The target is the Cupin 2 conserved barrel domain protein from Dethiosulfovibrio.

Target sequence: MKDLFVDYSGVRPRLDNGDMVQKVLARGGKLMLAETAFPKKGAVLPDHSHDHEQVTYMVKGRLLFSVEGVRREIGPGDSVYIPANAVHGARVLEDGTVAVDAFTPQREDFLE

Starting minibinder sequence: MRALRFSEDAAIAYSVAFRVYRAYFENDPNREVSRREMRTVIYIIARANGDDPDLADEIFDELDEESFSKSEFQRAMQRIARRLGLLLI

Predicted starting complex, target first:
């Protein structure tokens, strides 16, 4: 169920496995915003790709982010563009790291 | 409650699979991943994650494709990650 206005306090995680807490925020047919929190540093986010374009914005903490072999540490306020089908991954460098991702089109696999 | 741990070995195996098949798809966009190849990928990643081979069989049996296009491979790998607790961003 999608609403125009999403109250964060009412959002339940789509995934919460102790190492990653992921929440779907506002979304529409062509756009989705999701928040991902990483409680512990050291988590490895393996390389993968998808047809969606993605922009990642860092809320807090730090990731070592890789897109097509280009690696950069990103921290609060930084952003990354991930083209469609670009291979990307990351490593969590700080406890309590939080990133927000925008996808186009929306990640239907997050709704399953 | 069991804490879900990422396994660095599983993450490495997963990443290698993506890089290998990415190279195949770049060389031949019509190249598909066979069911046999996908089974091998699942077993390697599950073993690297320390999972029971029966879990790898379960994951493999959930896949319906006789071969996997690029998009189908990407989706199958998402299922593998979800079932094994690997973290994707």
């Amino acid at each position: 169920m999608k609403d125009l206005f999403v109250d964060y306090s009412g959002v339940r995680p789509r995934l919460d496995n102790g190492d990653m807490v992921q929440k779907v925020l506002a979304r529409g047919g062509k756009l989705m915003l999701a928040e991902t929190a990483f409680p512990k540093k050291g988590a490895v986010l393996p390389d993968h790709s998808h047809d969606h374009e993605q922009v990642t914005y860092m809320v807090k903490g730090r990731l070592l982010f890789s897109v097509e072999g280009v690696r950069r540490e990103i921290g609060p306020g930084d952003s990354v563009y991930i083209p469609a089908n670009a291979v990307h991954g990351a490593r969590v460098l700080e406890d309590g790291t939080v990133a927000v991702d925008a996808f186009t089109p929306q990640r239907e696999d997050f709704l399953e | 409650m069991r804490a879900l741990r990422f396994s660095e070995d599983a993450a490495i195996a997963y990443s290698v699979a993506f890089r290998v098949y990415r190279a195949y798809f770049e060389n031949d966009p019509n190249r598909e991943v066979s069911r046999r190849e996908m089974r091998t990928v699942i077993y390697i990643i599950a073993r690297a994650n320390g999972d029971d081979p029966d879990l790898a069989d379960e994951i493999f049996d959930e896949l319906d494709e006789e071969s996997f296009s690029k998009s189908e491979f990407q989706r199958a790998m998402q299922r593998i990650a979800r079932r094994l607790g690997l973290l994707l961003i």

All structures and binding effects here are computed predictions, not measurements.

## Design 1: F18T, R19A, Q78N

Q: Binder F18 rests on target D47, H48 and S49, R19 salt-bridges D47, and Q78 grazes H50, R107 and D109. Can I order F18T, R19A and Q78N without worrying about losing binding?

A: No, predicted binding drops, so the starting design stays. T18 hydrogen-bonds to the target's D47 backbone and N78 to D109, but the salt bridge disappears, and binder K70, S71 and Q74 lose contacts. Those losses may outweigh the gains.

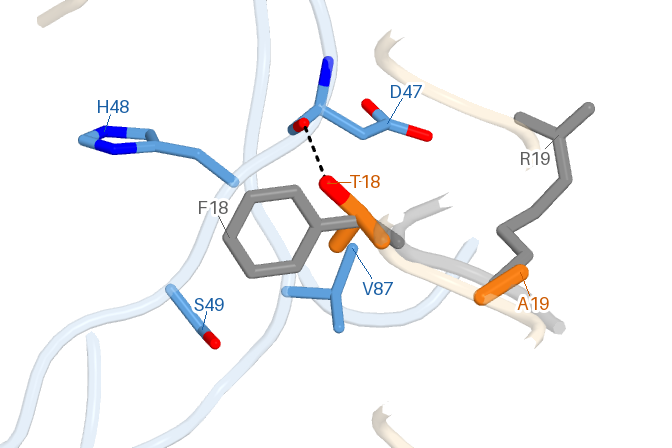
F18T and R19A near target D47, H48, S49 and V87, with old side chains gray, new ones orange and target residues blue. In every panel, a dashed line is a polar contact in that particular model; the text goes by what most predictions agree on, which may be fewer bonds.

## Design 2: Y43R

Q: Binder Y43, in helix 2, has no stable contact with the target. Is Y43R a gain-of-affinity substitution?

A: Yes, predicted affinity improves, and Y43R carries forward. R43 makes no stable contact either. Elsewhere, binder I89 gains a backbone hydrogen bond to target H88 and binder L4 leaves target N17, but the contacts offer no clear explanation.

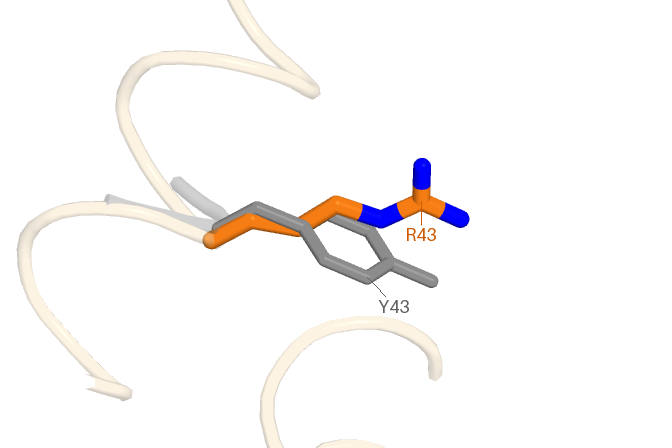
Y43R, with no target residue near enough to show.

## Design 3: E8P, F18I, S71D

Q: Binder E8 touches target V44 and salt-bridges R91, F18 lies against D47, H48 and S49, and S71 hydrogen-bonds to D51. Should I prioritize E8P, F18I and S71D?

A: No, leave them out; predicted binding falls sharply. No reliable bound structure emerges. Proline may disturb helix 1 and aspartate may repel target D51, though neither effect is isolated.

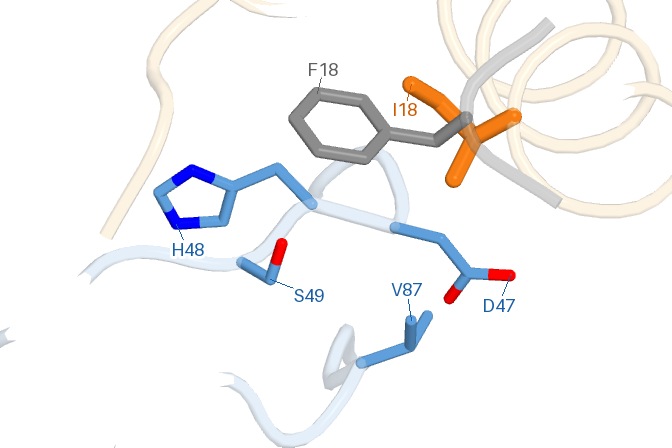
F18I beside target D47, H48, S49 and V87.

## Design 4: F6Y, F18T, R22M

Q: Binder F6 brushes target D19 and A43, F18 covers D47, H48 and S49, and R22 salt-bridges E68 and touches V87. Would F6Y, F18T and R22M raise or lower binding relative to the best design so far?

A: They are predicted to raise it, and all three carry forward. Y6 meets target A43 and V44, T18 meets D47, H48 and V87, and M22 meets S49 and V87. The new hydroxyls of Y6 and T18 hydrogen-bond to the V44 and D47 backbones, perhaps offsetting the lost salt bridge and lost bonds to target D51. T18 also appears in design 1, so it does not guarantee a gain.

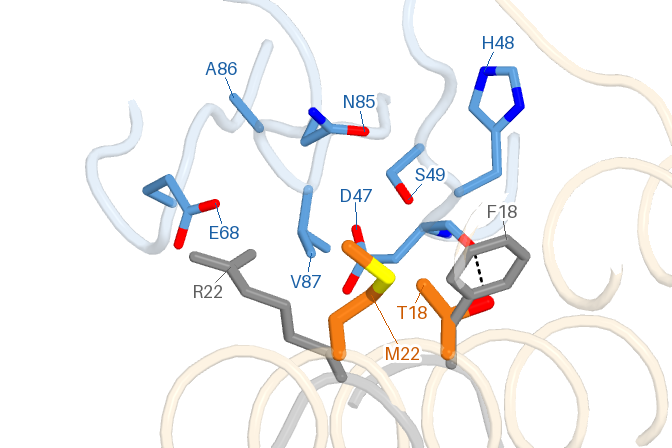
F18T and R22M among target D47, H48, S49, E68 and V87.

## Design 5: Q74L

Q: Binder Q74, in helix 4, hydrogen-bonds to target S49 and N85 and leans on S49 and H50. What would you expect from Q74L?

A: Expect weaker binding, so Q74 stays. L74 touches only target S49. Leucine's side chain cannot form hydrogen bonds, and this lone substitution suggests that glutamine's matter on this polar patch.

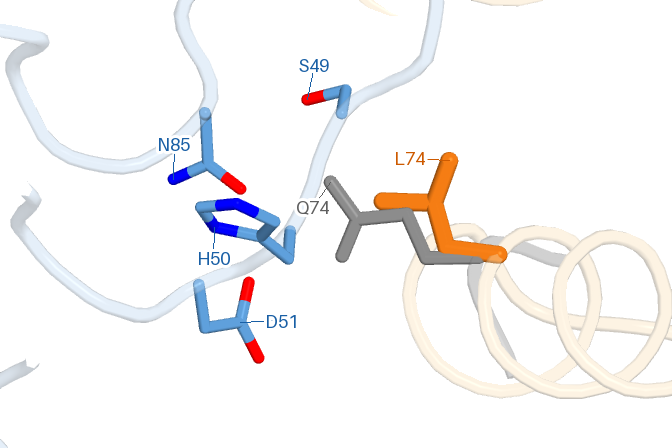
Q74L facing target S49, H50, D51 and N85.

## Design 6: Q74R, L86F, L87F

Q: Binder Q74 bonds to target S49 and N85. In the binder's tail, L86 skims target P46 and L87 contacts D19, M20 and L45. Can I order Q74R, L86F and L87F without risking binding?

A: No, predicted binding drops steeply, and none is kept. R74 preserves the hydrogen bonds and salt-bridges target D51, F86 settles on P46, and F87 adds N17 and A43. However, binder Y14, M22 and I89 lose packing, so the bulkier residues may disturb the wider fit.

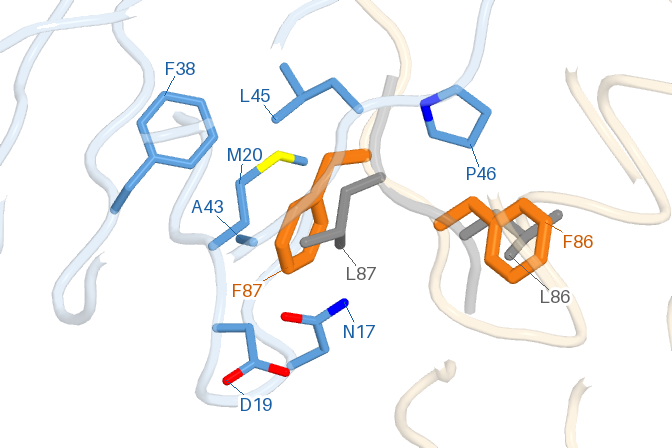
L87F and L86F near target N17, D19, M20, A43, L45 and P46.

## Design 7: R2E, E26R, I89M

Q: Binder R2 and E26 have no lasting target contact, while I89 sits against target F38, L45 and F65 and makes a backbone hydrogen bond to Q54. Do R2E, E26R and I89M bring a gain of affinity?

A: Yes, modelled affinity improves, making this the best design so far. M89 keeps that packing, adds target T36, A99 and D101, and moves its backbone bond to H48. R26 salt-bridges target E68, binder K70 and S71 engage target D51, and E2 remains uninvolved. Methionine's flexible reach and the new charge pairs could both contribute.

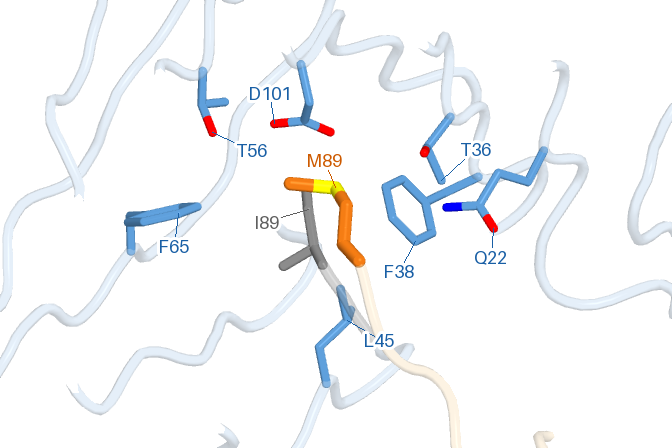
I89M among target T36, F38, L45, F65 and D101.

## Design 8: M22I

Q: Binder M22 lies against target S49 and V87. Should I prioritize M22I when choosing which binders to make?

A: There is no particular reason to; predicted binding is about the same, and M22 stays. I22 touches the same residues, while binder R26 adds a hydrogen bond to the target's N85 backbone. Either nonpolar side chain seems adequate here.

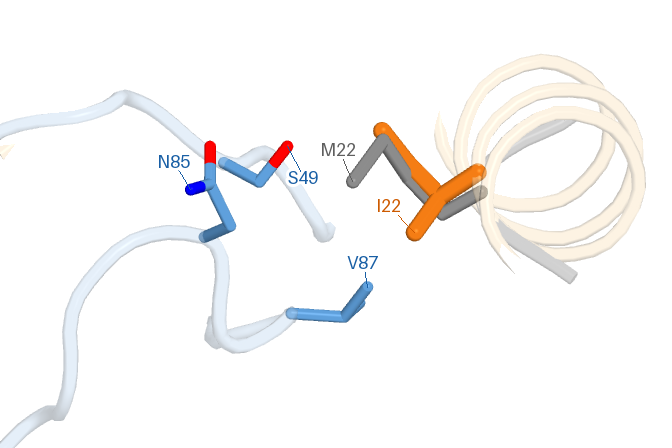
M22I beside target S49, N85 and V87.

## Design 9: Y6W, R26M, Q78R

Q: Binder Y6 hydrogen-bonds to the target's V44 backbone, R26 pairs with E68, and Q78 grazes H50, R107 and D109. Would Y6W, R26M and Q78R raise or lower binding against the best design so far?

A: They are expected to lower it and are set aside. W6 rests on target A43 and V44 without the hydrogen bond, and M26 loses the salt bridge. R78 pairs with target D109 but also approaches the positive R107. Lost polar contacts and repulsion may each carry a cost.

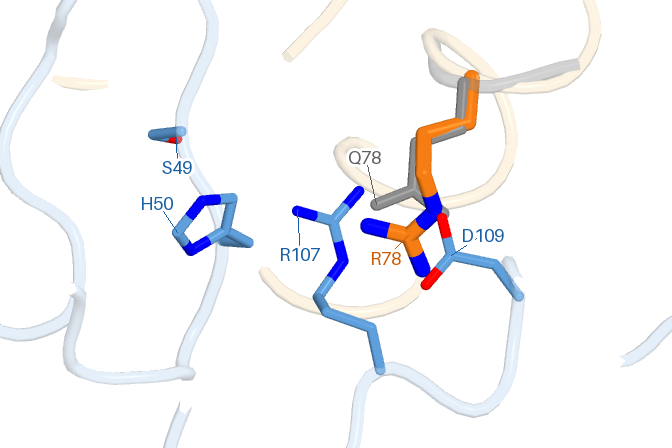
Q78R near target H50, R107 and D109.

## Design 10: Y6L, S15A, M22R

Q: Binder Y6 and S15 hydrogen-bond to the target backbone at V44 and D47, and M22 touches S49 and V87. What would you expect from Y6L, S15A and M22R?

A: Expect much weaker binding, so none is adopted. L6 has no stable contact, and A15 touches target D47 without bonding. R22 pairs with target E68 as binder R26 loses it. The design thus gives up hydrogen bonds and merely relocates a salt bridge, which may explain the fall.

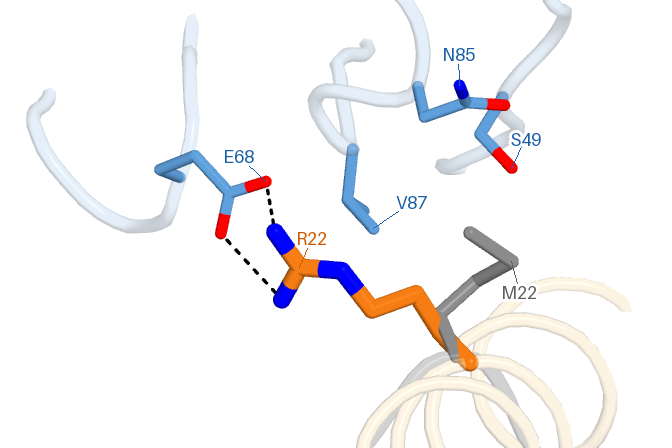
M22R near target S49, E68, N85 and V87.

## Design 11: S15I, L86F, L88I

Q: Binder S15 bonds to the target's D47 backbone, L86 brushes P46, and L88 rests on P46 and H48. Can I safely order S15I, L86F and L88I?

A: No, computed binding drops a long way, and the set is discarded. I15 contacts target P46 and D47 without the hydrogen bond, F86 meets P46, and I88 retains only H48. Binder A11 also loses P46, suggesting crowding around that target proline.

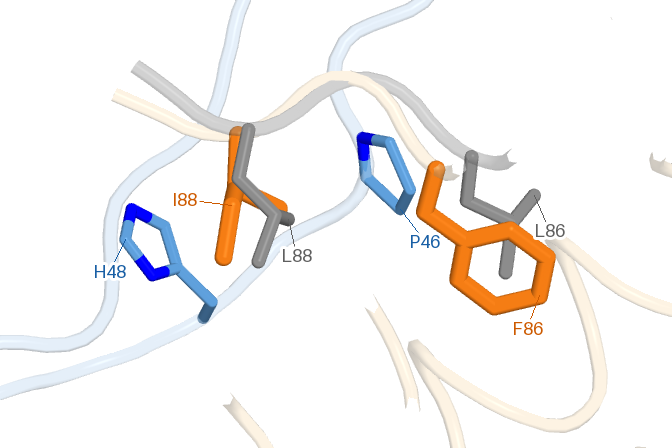
L88I and L86F beside target P46 and H48.

## Design 12: I12E, Y14F, N49S

Q: Binder Y14 lies on target P46 and D47, while binder I12 and N49 make no consistent contact. Do I12E, Y14F and N49S bring a gain of affinity?

A: No, predicted affinity is essentially unchanged, and the best design so far stands. F14 keeps target P46 but loses D47, and the other two positions remain unengaged. The tyrosine's hydroxyl appears dispensable.

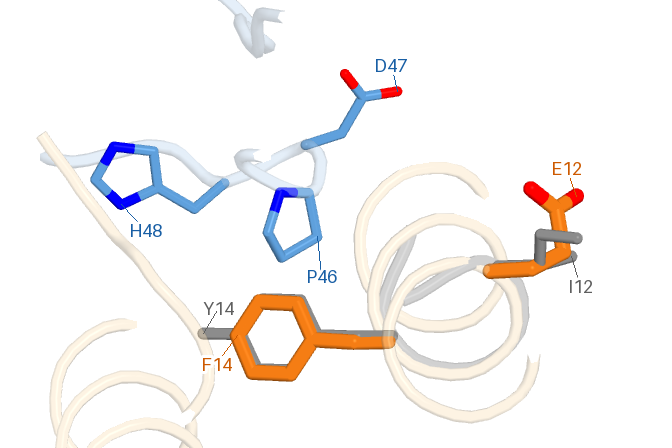
Y14F and I12E with target P46, D47 and H48.

## Design 13: S15T

Q: Binder S15 touches target D47 and hydrogen-bonds to its backbone. Should I prioritize S15T?

A: Not especially; modelled binding holds about level, and S15 stays. T15 makes the same contacts, probably because threonine preserves the hydroxyl and its extra methyl group fits.

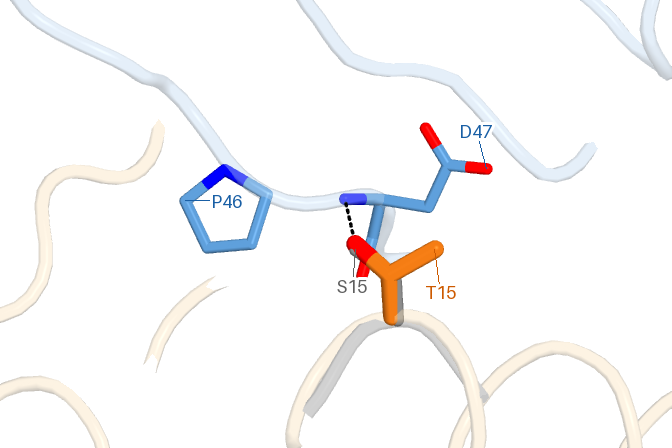
S15T next to target P46 and D47.

## Design 14: Y6H, S15Y, S71A

Q: Binder Y6, S15 and S71 hydrogen-bond to target V44, D47 and D51, respectively. Would Y6H, S15Y and S71A raise or lower binding relative to the best design so far?

A: They are predicted to lower it greatly and are not kept. The complex is too uncertain to assign contacts. Tyrosine may be too large for position 15, and alanine lacks the hydroxyl that reaches target D51.

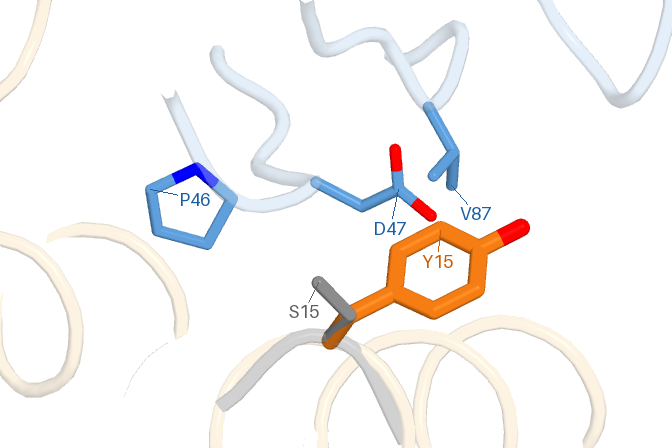
S15Y, overlaid on the earlier design's pose, near target P46, D47 and V87.

## Design 15: S15H, M22Y, L87F

Q: Binder S15 bonds to target D47, M22 contacts S49 and V87, and L87 contacts D19 and M20. What would you expect from S15H, M22Y and L87F?

A: Expect far weaker binding, so nothing carries forward. The binder cannot be placed with confidence. Each substitution introduces a ring, making crowding plausible, but no single one can be blamed.

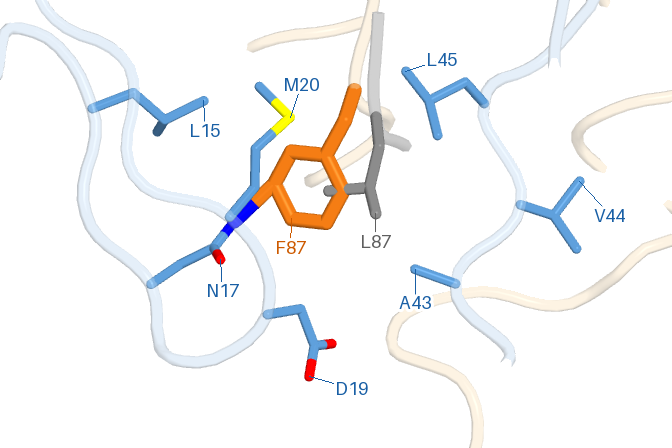
L87F near target N17, D19, M20, A43 and L45.

## Design 16: Y6R, Y14I, S71A

Q: Binder Y6 and S71 hydrogen-bond to target V44 and D51, and Y14 covers P46 and D47. Can I order Y6R, Y14I and S71A without losing binding?

A: No, predicted binding falls heavily, and the set is dropped. R6 and A71 have no lasting contacts, and I14 keeps only target P46. Binder M89 also loses target T36 and F38, so the loosening may spread across the interface.

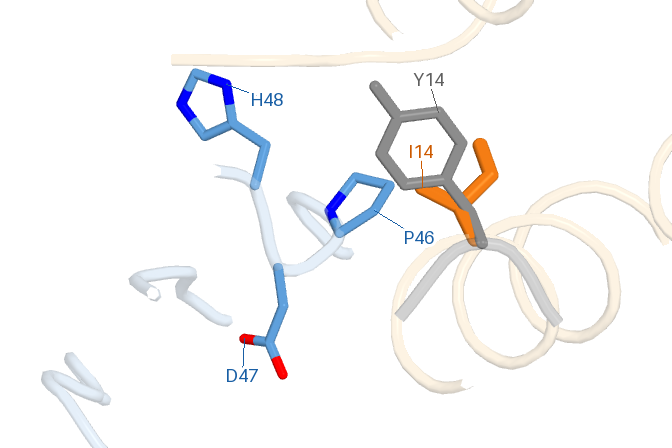
Y14I beside target P46, D47 and H48.

## Design 17: R5F, A11S, Q74S

Q: Binder R5 has no stable contact, A11 sits on target V44 and P46, and Q74 bonds to S49 and N85 while touching H50. Do R5F, A11S and Q74S bring a gain of affinity?

A: No, they reduce predicted affinity and are left out. F5 stays unengaged, S11 keeps only target P46, and S74 bonds only to S49. Serine may be too short to replace glutamine, consistent with design 5, though the other substitutions could contribute.

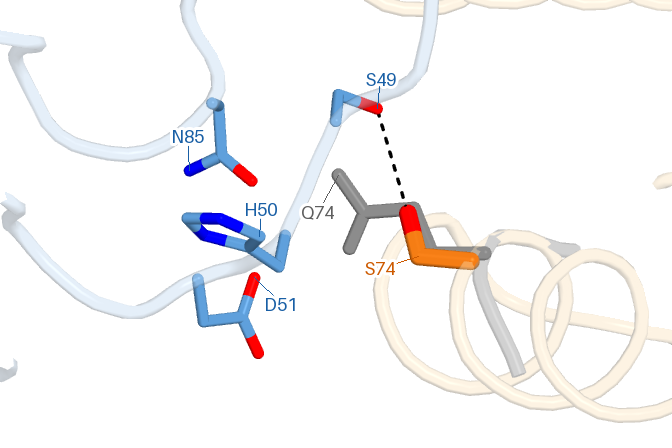
Q74S facing target S49, H50, D51 and N85.

## What this target wants from a binder

The overall best is design 7, carrying R2E, F6Y, F18T, R22M, E26R, Y43R and I89M. It is predicted to bind far better than the starting design, with a confidently modelled interface.

Final sequence: MEALRYSEDAAIAYSVATRVYMAYFRNDPNREVSRREMRTVIRIIARANGDDPDLADEIFDELDEESFSKSEFQRAMQRIARRLGLLLM

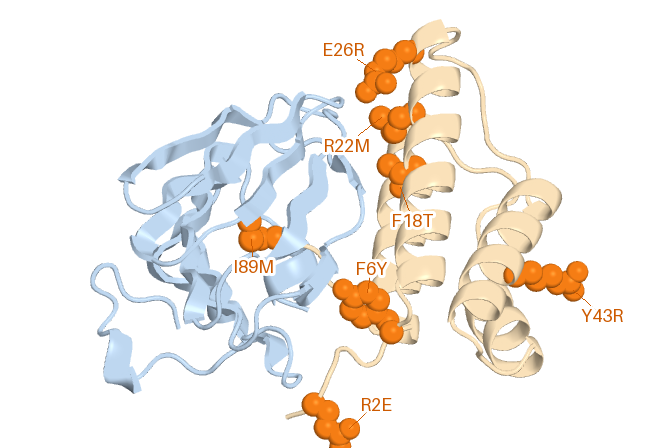
The final complex, with the target pale blue, the binder pale orange and side chains that differ from the start as orange spheres.

The predictions favor hydroxyl groups that reach the target's backbone: binder Y6 for target V44, and T18 plus serine or threonine at 15 for target D47. Along the binder's helix 1, they favor a small A11 and an aromatic ring at 14 against target P46, with methionine or isoleucine at 22 against target S49 and V87.

Opposite charges complete this surface, with binder E8, R19, R26 and K70 pairing with target R91, D47, E68 and D51, respectively. In helix 4, binder S71 bonds to target D51, and glutamine is favored at 74 to span target S49 and N85. The favored tail is nonpolar, with L87, L88 and an M89 that reaches target F38, L45 and F65. Binder R43 helps for reasons that remain unclear.

The predictions disfavor leucine at binder position 74. They also disfavor designs that replace Y6 or S71, put alanine or a bulky residue at 15, or add phenylalanine at 86 or 87. Those substitutions always come with others, so their individual effects remain inferences.